Scientist: What catches the eye on this target is a phenylalanine on one of its helices, with an isoleucine beside it and a tryptophan and a histidine just beyond. The target is a DUF3841 domain-containing protein from Enterococcus, and the chain shown may be one domain of it.
Target sequence: MKVYTVQPVDFLQSVDSEGFIYPKKRYTELSVFFDNPNAIGALHWLEEEYTKRIQLPLDRDLIWLWRDTCHLKYARKDNFTDFSKYNFYCFEIPIEFYRKNILWSRFIEWHEPLNHEWETDEDQEFEHIFDIPKHPGYGDIQGVTTRLHKDWIKKITRN
Starting binder, a 65-residue minibinder: MPGFAGFAKIFRLVYLIKKAKDPKDKEKYYKELVEVVTNLLEGFKDEEDRENLEKMLKKVLSMLQ

The predicted pose of the binder on its target:
């Protein structure tokens, strides 16, 4: 199964003895990309949902995945981000890992928890973002996981 | 990357427009929104990519209604 991701140029420097790549736990750079002070609350909520649904250690960031190249194309033309510090990856993931280790969500609806004022707004439920439609459109579905294997790399595109 | 930064900016502006109580603030955010959307669309010259982006933007902008 093919998935796509945008990762820092140093992404492959931290590979474990079994060949797995793990992200570092840092949210600060994500806030800069979104210019949104609520992003940390949304990301913490998403980690909790991942843990509930697909057991993971809570002490690391998630790797963001796309089912198509839509957002990679948008990233290259996005004047708000300097992607010279990033590479684009295509991974061929084993079907069992694809089905069991990725939490898929609706891209557009993800922006509801992202804009929720977690400290001051009334509590809301956002779990509907995980209800994946049968026939999603181009760029509609995003996913998160805790690790990727270096042997699953199909293509690296340098920026 | 938890998403496309241009879209994240657009979604944030839509949210701010909906919450703003001062008409001057609403107008400021609307002007910013138009600029961001226009700049994003101008960056996409391929007709298929532009049509896909416009479809996605229509979904986002409908939240203002």
């Amino acid at each position: 199964m093919k998935v796509y991701t945008v990762q820092p140029v140093d992404f492959l420097q931290s590979v474990d003895s079994e060949g797995f790549i793990y992200p570092k736990k840092r949210y600060t750079e994500l806030s800069v990309f979104f210019d949104n002070p609520n992003a940390i609350g949304a990301l913490h909520w998403l980690e909790e949902e991942y843990t509930k649904r697909i057991q993971l250690p809570l002490d690391r960031d998630l790797i963001w995945l796309w089912r198509d190249t839509c957002h990679l194309k948008y990233a290259r033309k996005d004047n708000f981000t300097d992607f010279s510090k990033y590479n684009f990856y295509c991974f061929e993931i084993p079907i069992e890992f694809y089905r069991k280790n990725i939490l898929w969500s609706r891209f557009i609806e993800w922006h509801e928890p992202l804009n929720h004022e977690w400290e001051t707004d009334e509590d809301q439920e956002f779990e509907h973002i995980f209800d994946i439609p049968k026939h999603p459109g181009y760029g509609d579905i995003q996913g998160v996981t805790t690790r990727l294997h270096k042997d699953w790399i199909k293509k690296i595109t340098r920026n | 990357m938890p998403g496309f930064a241009g879209f994240a900016k657009i979604f944030r502006l839509v949210y701010l427009i909906k919450k703003a109580k001062d008409p001057k603030d609403k107008e400021k955010y609307y002007k910013e929104l138009v600029e961001v959307v226009t700049n994003l669309l101008e960056g996409f010259k391929d007709e298929e990519d532009r049509e896909n982006l416009e479809k996605m933007l229509k979904k986002v902008l409908s939240m203002l209604q």
That phenylalanine is the target's Phe107. What does the starting binder place against it?

Colleague: Phe7, on the binder's helix 1, packs against the target's Tyr74 and Phe107, and Met56 on helix 3 covers Phe107 and Ile108. Around them, the binder's Lys19, Asp49 and Lys59 form salt bridges with the target's Glu117, Lys73 and Asp140. Structures and outcomes alike are computed, not measured, so every statement about binding here is a prediction.

Scientist: Take F7L/R12I first. Both residues sit on helix 1, Arg12 against the target's Asn36. What happens?

Colleague: A large predicted loss, so the starting design stands. The model no longer places either new side chain confidently, and the contacts with Tyr74, Phe107 and Asn36 go with them. Leucine lacks phenylalanine's ring and isoleucine lacks arginine's charge, and either could be the cause. The pair can't be separated.

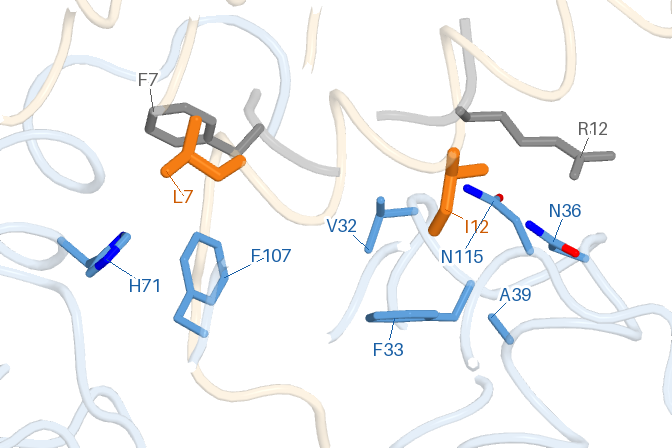
Close-up of F7L/R12I, with the old side chains gray, the new ones orange and target residues, including Asn36 and Phe107, blue. Each close-up shows one of several predicted models, with close polar atoms joined by dashes; the text counts only contacts that most of the models share.

Scientist: And P2L, in the loop before helix 1?

Colleague: It ranks about level, and the starting design is kept. Pro2 rests on the target's Phe34 and Trp64; Leu2 turns to Val6, Phe83 and Tyr86. One greasy residue replaces another and finds other nonpolar neighbours, which probably explains the even result.

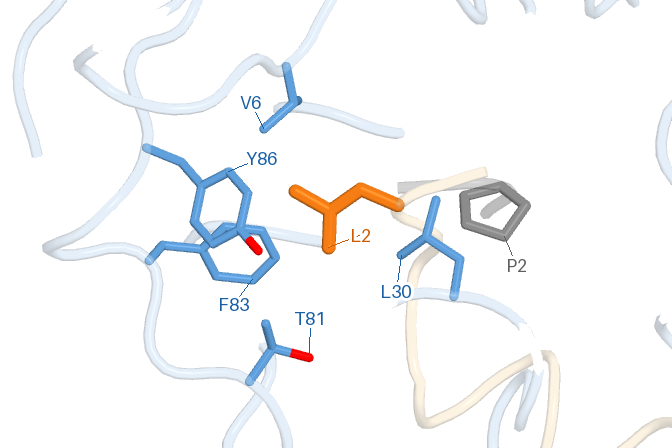
Close-up of P2L, the old binder laid onto the new pose, near the target's Val6, Phe83 and Tyr86.

Scientist: Next is A5G/L40F, one mutation on helix 1 and one on helix 2. Neither original side chain has much contact.

Colleague: The modelled interface improves, and this variant becomes the best design so far. Gly5 makes a backbone hydrogen bond to the target's Thr81, while Phe40 packs on Tyr74 and Asp78, where Leu40 had no steady contact. Phenylalanine's larger aromatic surface may help, but the two mutations arrive together and share the credit.

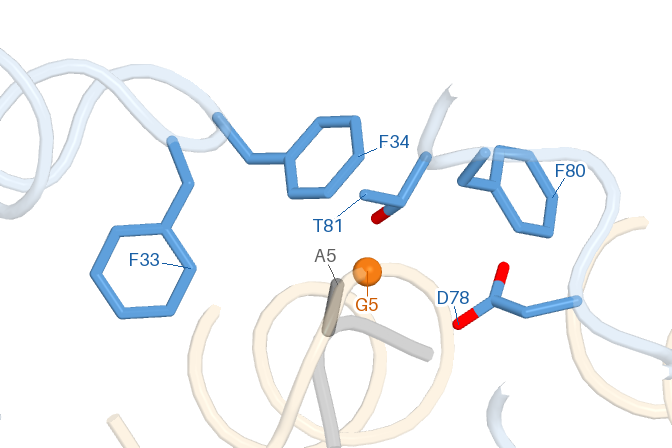
Close-up of A5G, with the target's Asp78, Phe80 and Thr81 among the residues drawn.

Scientist: With Gly5 and Phe40 in place, what does F7V do by itself?

Colleague: It ranks worse, and the best design so far is unchanged. Val7 still touches the target's Phe107 but loses Tyr74. Valine is smaller and has no ring, so it probably fills this aromatic spot less well. Elsewhere, Arg12 also loses a hydrogen bond to Asn115, and new contacts from Met1 and Pro2 evidently don't compensate.

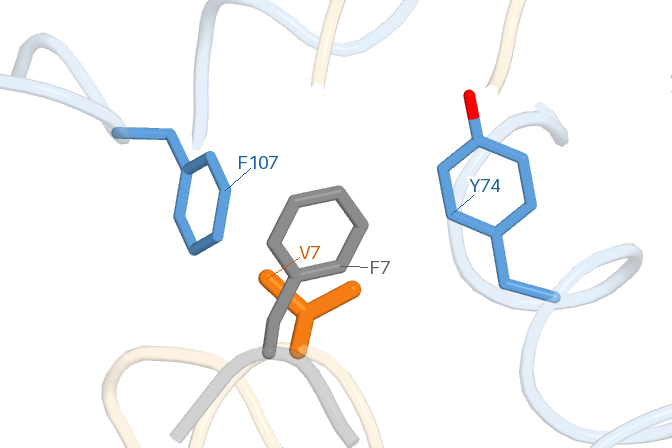
Close-up of F7V beside the target's Tyr74 and Phe107.

Scientist: F11Y/R12T changes two neighbours on helix 1. Phe11 packs on the target's Phe107, Ile108 and His111. How does it fare?

Colleague: Predicted affinity decreases sharply, and the variant is dropped. Tyr11 keeps Ile108 and His111 but leaves Phe107. Thr12 keeps a hydrogen bond to Asn115 but no longer packs on Asn36, perhaps because threonine is so much shorter than arginine. Which mutation costs more is unresolved.

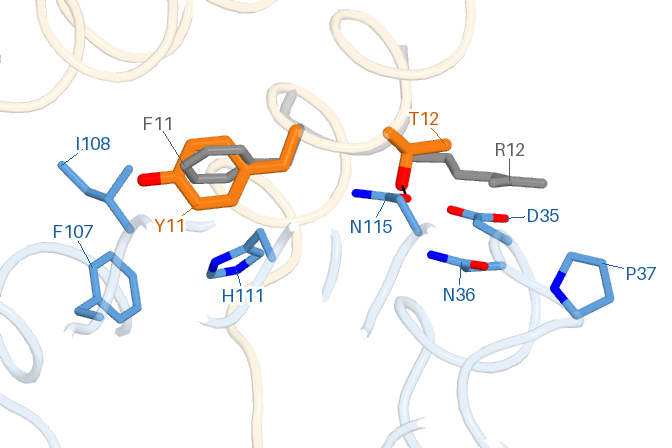
Close-up of F11Y/R12T, with the target's Asn36, Phe107, Ile108, His111 and Asn115 among the residues drawn.

Scientist: Then G5D, at the start of helix 1, where Gly5 has its backbone bond to Thr81?

Colleague: No real change by the score, so Gly5 stays. Asp5 swaps that bond for a hydrogen bond to the target's Ser31, but its negative charge sits close to Asp78, which is likely unfavourable. Other contacts shift too: Phe4 gains Trp110 and Leu114, while Lys19 loses a salt bridge with Asp121.

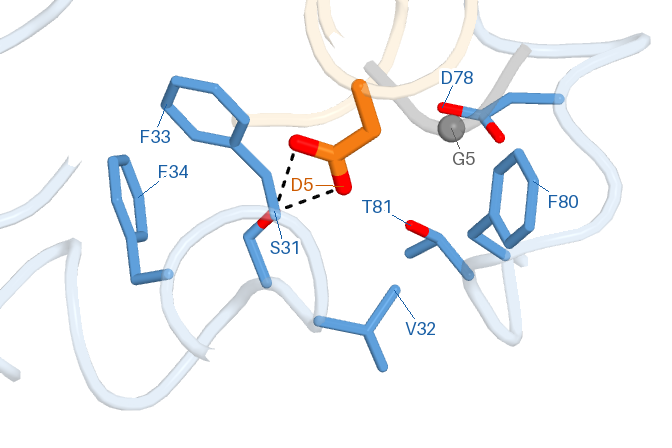
Close-up of G5D, with the target's Ser31, Asp78 and Thr81 among the residues drawn.

Scientist: What about P2I/M56L, which pairs the first loop with helix 3?

Colleague: This one is inferior by the score, and the best design so far holds. Ile2 keeps the target's Trp64 and gains Leu43 and Trp110, but loses Trp66 and Phe107. Leu56 keeps Gly139 and picks up Tyr74, yet gives up His71, Phe107 and Ile108. Less cover over Phe107 is a plausible reason, though the blame can't be assigned to one mutation.

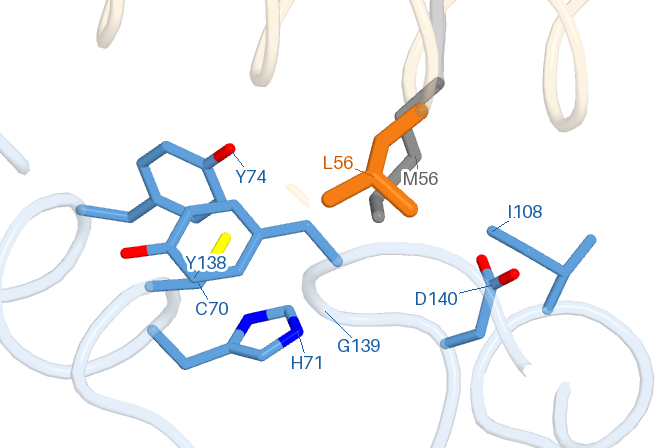
Close-up of M56L, with the target's His71, Tyr74, Ile108 and Gly139 among the residues drawn.

Scientist: M1G/Y15V trims two side chains: Met1, on the target's Leu30 and Phe33, and Tyr15, on His111 and Asn115.

Colleague: The ranking hardly moves, and neither mutation is carried forward. Gly1, with no side chain, makes only slight contact with Trp64 and Trp66. Val15 keeps Asn115 and loses His111. Met56 gains Tyr74, which may offset some of this, but the contacts don't settle why the result is so even.

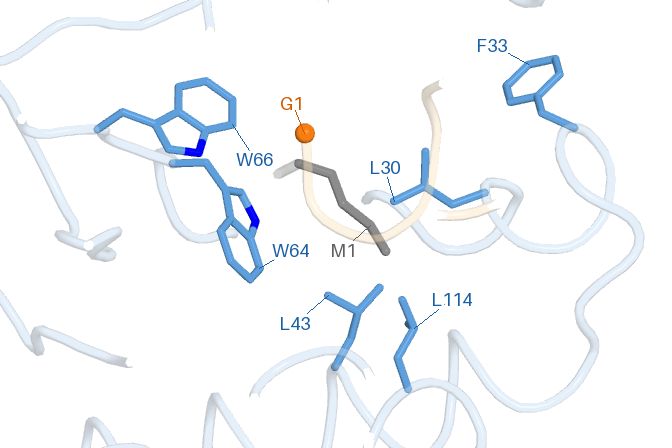
Close-up of M1G, with the target's Leu30, Phe33, Trp64 and Trp66 among the residues drawn.

Scientist: F4Q/F11Y makes two aromatic positions more polar. Phe4 sits in the first loop, on the target's Val6 and Phe83.

Colleague: A predicted gain, and this becomes the best design so far. Gln4 moves to Trp66 and Phe107 and forms a hydrogen bond with Gln142, which phenylalanine's side chain could not do. Tyr11 keeps only His111 of its earlier contacts. The new hydrogen bond may matter, but F11Y came along with it, so the credit is joint.

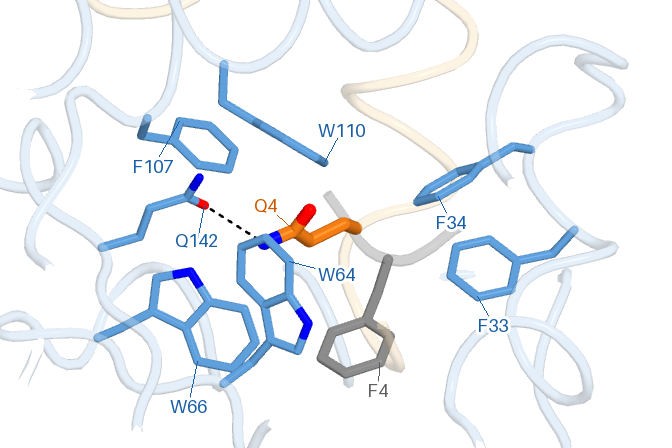
Close-up of F4Q, with the target's Trp66, Phe107 and Gln142 among the residues drawn.

Scientist: Now F7E/V60I. Phe7 currently covers the target's Phe107, Ile108 and His111, and Val60 on helix 3 lies near Ile108.

Colleague: The modelled interface deteriorates badly, and both mutations are discarded. Glu7 forms a hydrogen bond with His71 and still packs on Tyr74 and Phe107, but loses Ile108 and His111. A negative charge probably suits this greasy, aromatic patch poorly. Ile60 has no steady contact, and Val60 had little, though the pair isn't separated.

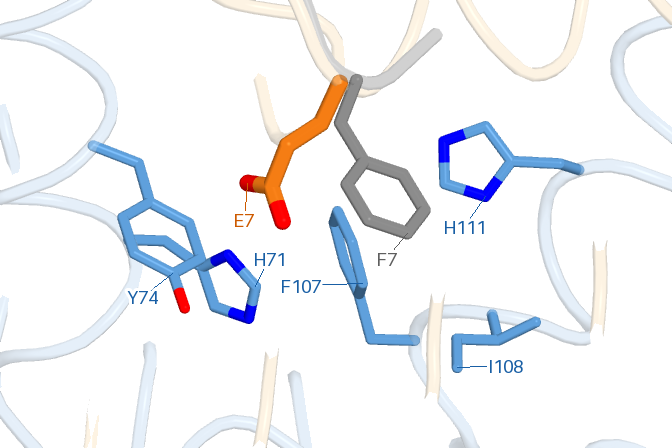
Close-up of F7E, with the target's His71, Tyr74, Phe107, Ile108 and His111.

Scientist: K9L removes a positive charge from helix 1. Does that matter?

Colleague: Barely: it ranks about the same, and Lys9 remains. Both Lys9 and Leu9 pack on the target's Phe80, and in this best design so far Lys9 has no salt bridge to lose. That probably accounts for the tie.

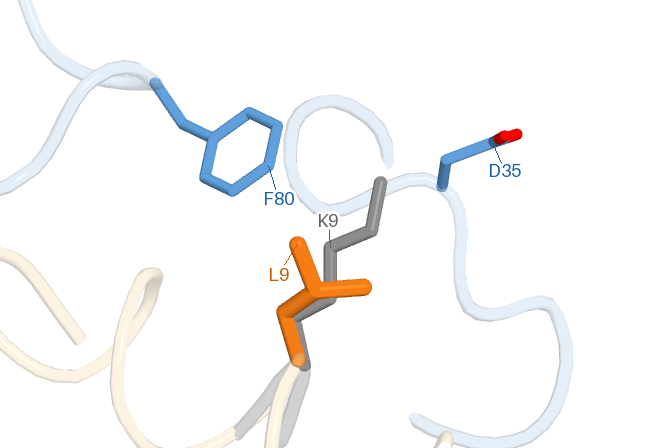
Close-up of K9L beside the target's Asp35 and Phe80.

Scientist: And G6N, where Gly6 makes a backbone hydrogen bond to the target's Asp78?

Colleague: Predicted affinity increases, and Asn6 enters the best design so far. The backbone bond to Asp78 survives, and the new side chain adds a hydrogen bond to the backbone of Lys77. As this is a single mutation, the gain belongs to it, and the added polar group is the likely reason.

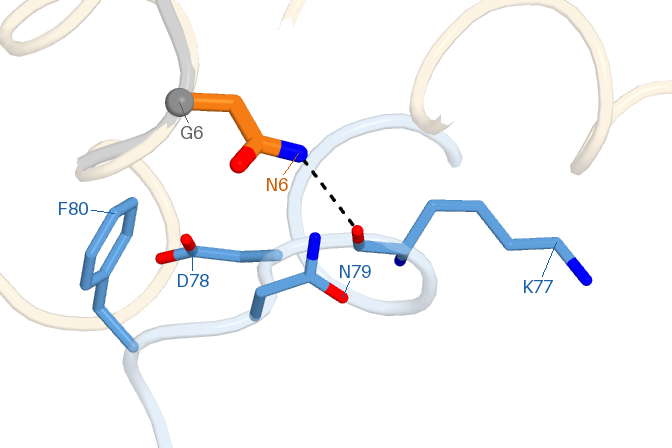
Close-up of G6N beside the target's Lys77, Asp78, Asn79 and Phe80.

Scientist: A8L/F40V enlarges a small residue on helix 1 and shrinks an aromatic one on helix 2. The result?

Colleague: A large predicted loss, so Ala8 and Phe40 stay. Leu8 packs on the target's Phe33, but Val40 has no steady contact where Phe40 packed on Tyr74 and Lys77. Losing that aromatic surface is a likely contributor. Still, leucine at position 8 could also be at fault.

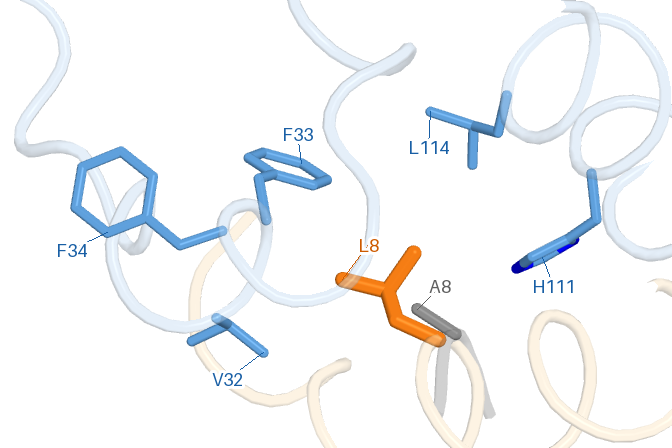
Close-up of A8L, with the target's Phe33, His111 and Leu114 among the residues drawn.

Scientist: What if Asn6 becomes an aromatic residue that can still hydrogen-bond, as in N6Y?

Colleague: It finishes roughly level, and Asn6 is kept. Tyr6 packs on the target's Lys77 and Asp78 and forms a hydrogen bond with Asn79, in place of the bonds to Lys77 and Asp78. Both side chains offer a polar group here, which may be why they tie.

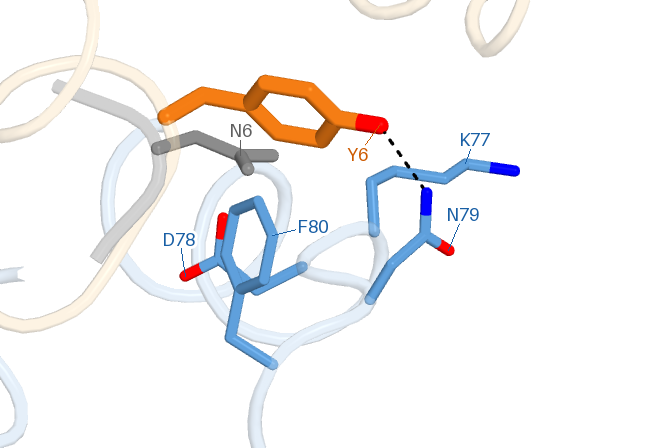
Close-up of N6Y beside the target's Lys77, Asp78, Asn79 and Phe80.

Scientist: P2I/G43A brings isoleucine back to position 2, this time with a mutation on helix 2.

Colleague: The variant is superior by the score and becomes the best design so far. Ile2 packs on the target's Val6 as well as Tyr86, the only one Pro2 reached. Ala43 keeps the backbone hydrogen bond to Lys77 and also packs on it. Extra nonpolar contact may explain the gain, shared between the two.

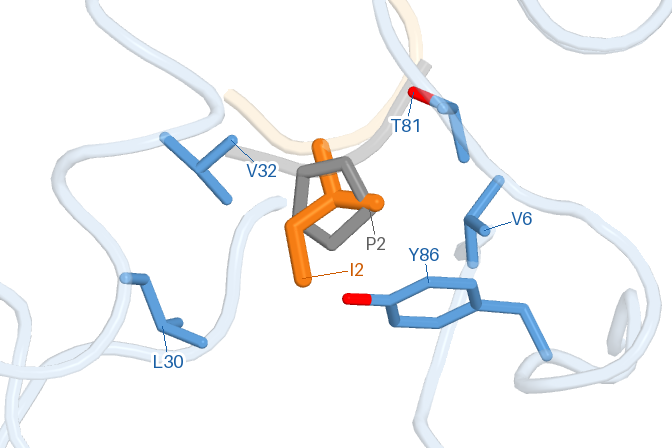
Close-up of P2I, with the target's Val6 and Tyr86 among the residues drawn.

Scientist: K9L/Y15V puts two earlier mutations together on this new background. Does anything change?

Colleague: Nothing much in the ranking, and neither is adopted. Leu9 stays on the target's Phe80 and Val15 on Asn115, as their predecessors did. Asp49 gains contact with Tyr74, while Phe40 loses Lys77 and Met56 loses Gly139. Keeping the direct contacts probably limits the effect.

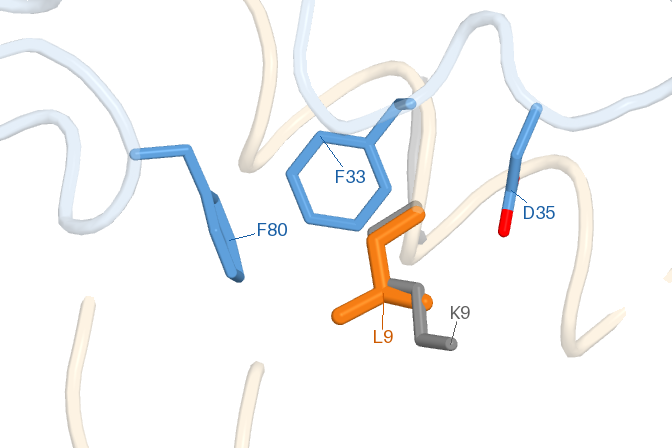
Close-up of K9L beside the target's Phe33, Asp35 and Phe80.

Scientist: Then R12F, alone. Arg12 packs on the target's Asn36 and Asn115 and hydrogen-bonds to both.

Colleague: It ranks far worse, and Arg12 stays. Phe12 packs on Asn36 and Pro37, but its side chain cannot form hydrogen bonds, and the contact with Asn115 is gone. Losing those polar interactions is the likely reason. Tyr11 and Tyr15 pick up new bonds nearby, without rescuing the prediction.

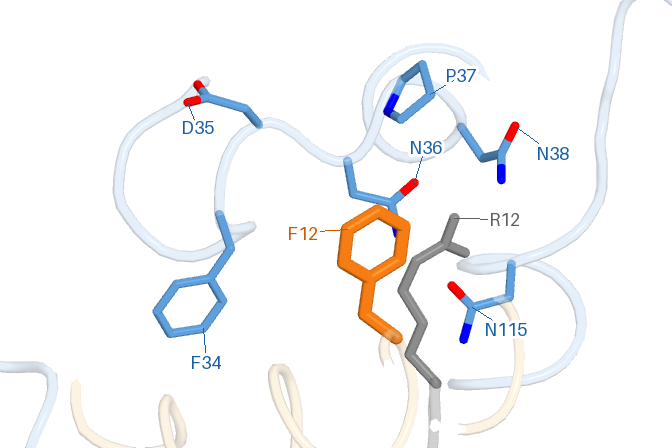
Close-up of R12F, with the target's Asn36, Pro37 and Asn115 among the residues drawn.

Scientist: So which design is the overall best?

Colleague: The one carrying P2I, F4Q, A5G, G6N, F11Y, L40F and G43A, which ranks far better than the start.
Final binder: MIGQGNFAKIYRLVYLIKKAKDPKDKEKYYKELVEVVTNFLEAFKDEEDRENLEKMLKKVLSMLQ

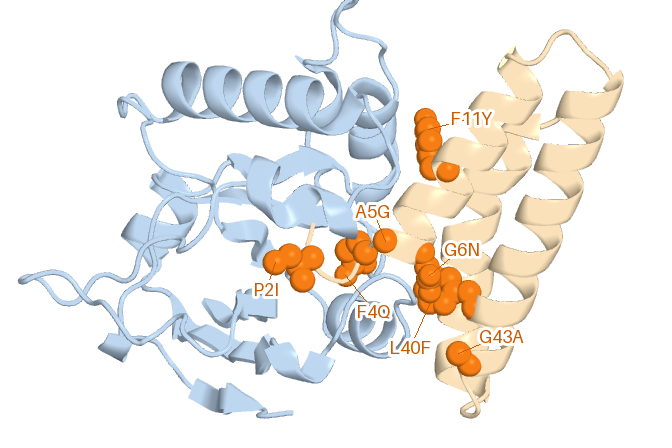
The whole final complex, target pale blue and binder pale orange, with side chains that differ from the start as orange spheres.

Scientist: What, then, does this target want from a binder?

Colleague: The predictions favor a large aromatic at position 7, against the target's Tyr74, Phe107 and Ile108. Valine alone loses there, and leucine and glutamate both appear in heavily losing pairs. They also favor arginine at position 12, facing Asn36 and Asn115: phenylalanine alone is a large loss, and isoleucine and threonine fall in losing pairs.

Position 6 wants a side chain that can hydrogen-bond near Lys77 and Asn79. Asparagine beats glycine, and tyrosine matches asparagine.

Other lessons are less certain, because mutations came together. Phenylalanine at 40, near Tyr74 and Lys77, arrives with a gain, and valine there with a large loss. Glutamine at 4 and alanine at 43 each come with a gain. Isoleucine at 2 appears in one better and one worse variant, and tyrosine at 11 is just as mixed. Leucine at 8 or 56 is best treated with caution.

Positions 9 and 15 look tolerant: leucine and valine there change little. The salt bridges from Lys19, Asp49 and Lys59 persist in the final model, but those residues were never varied, so keeping them is only a sensible default. Above all, avoid shrinking or charging position 7, or giving up the arginine at 12.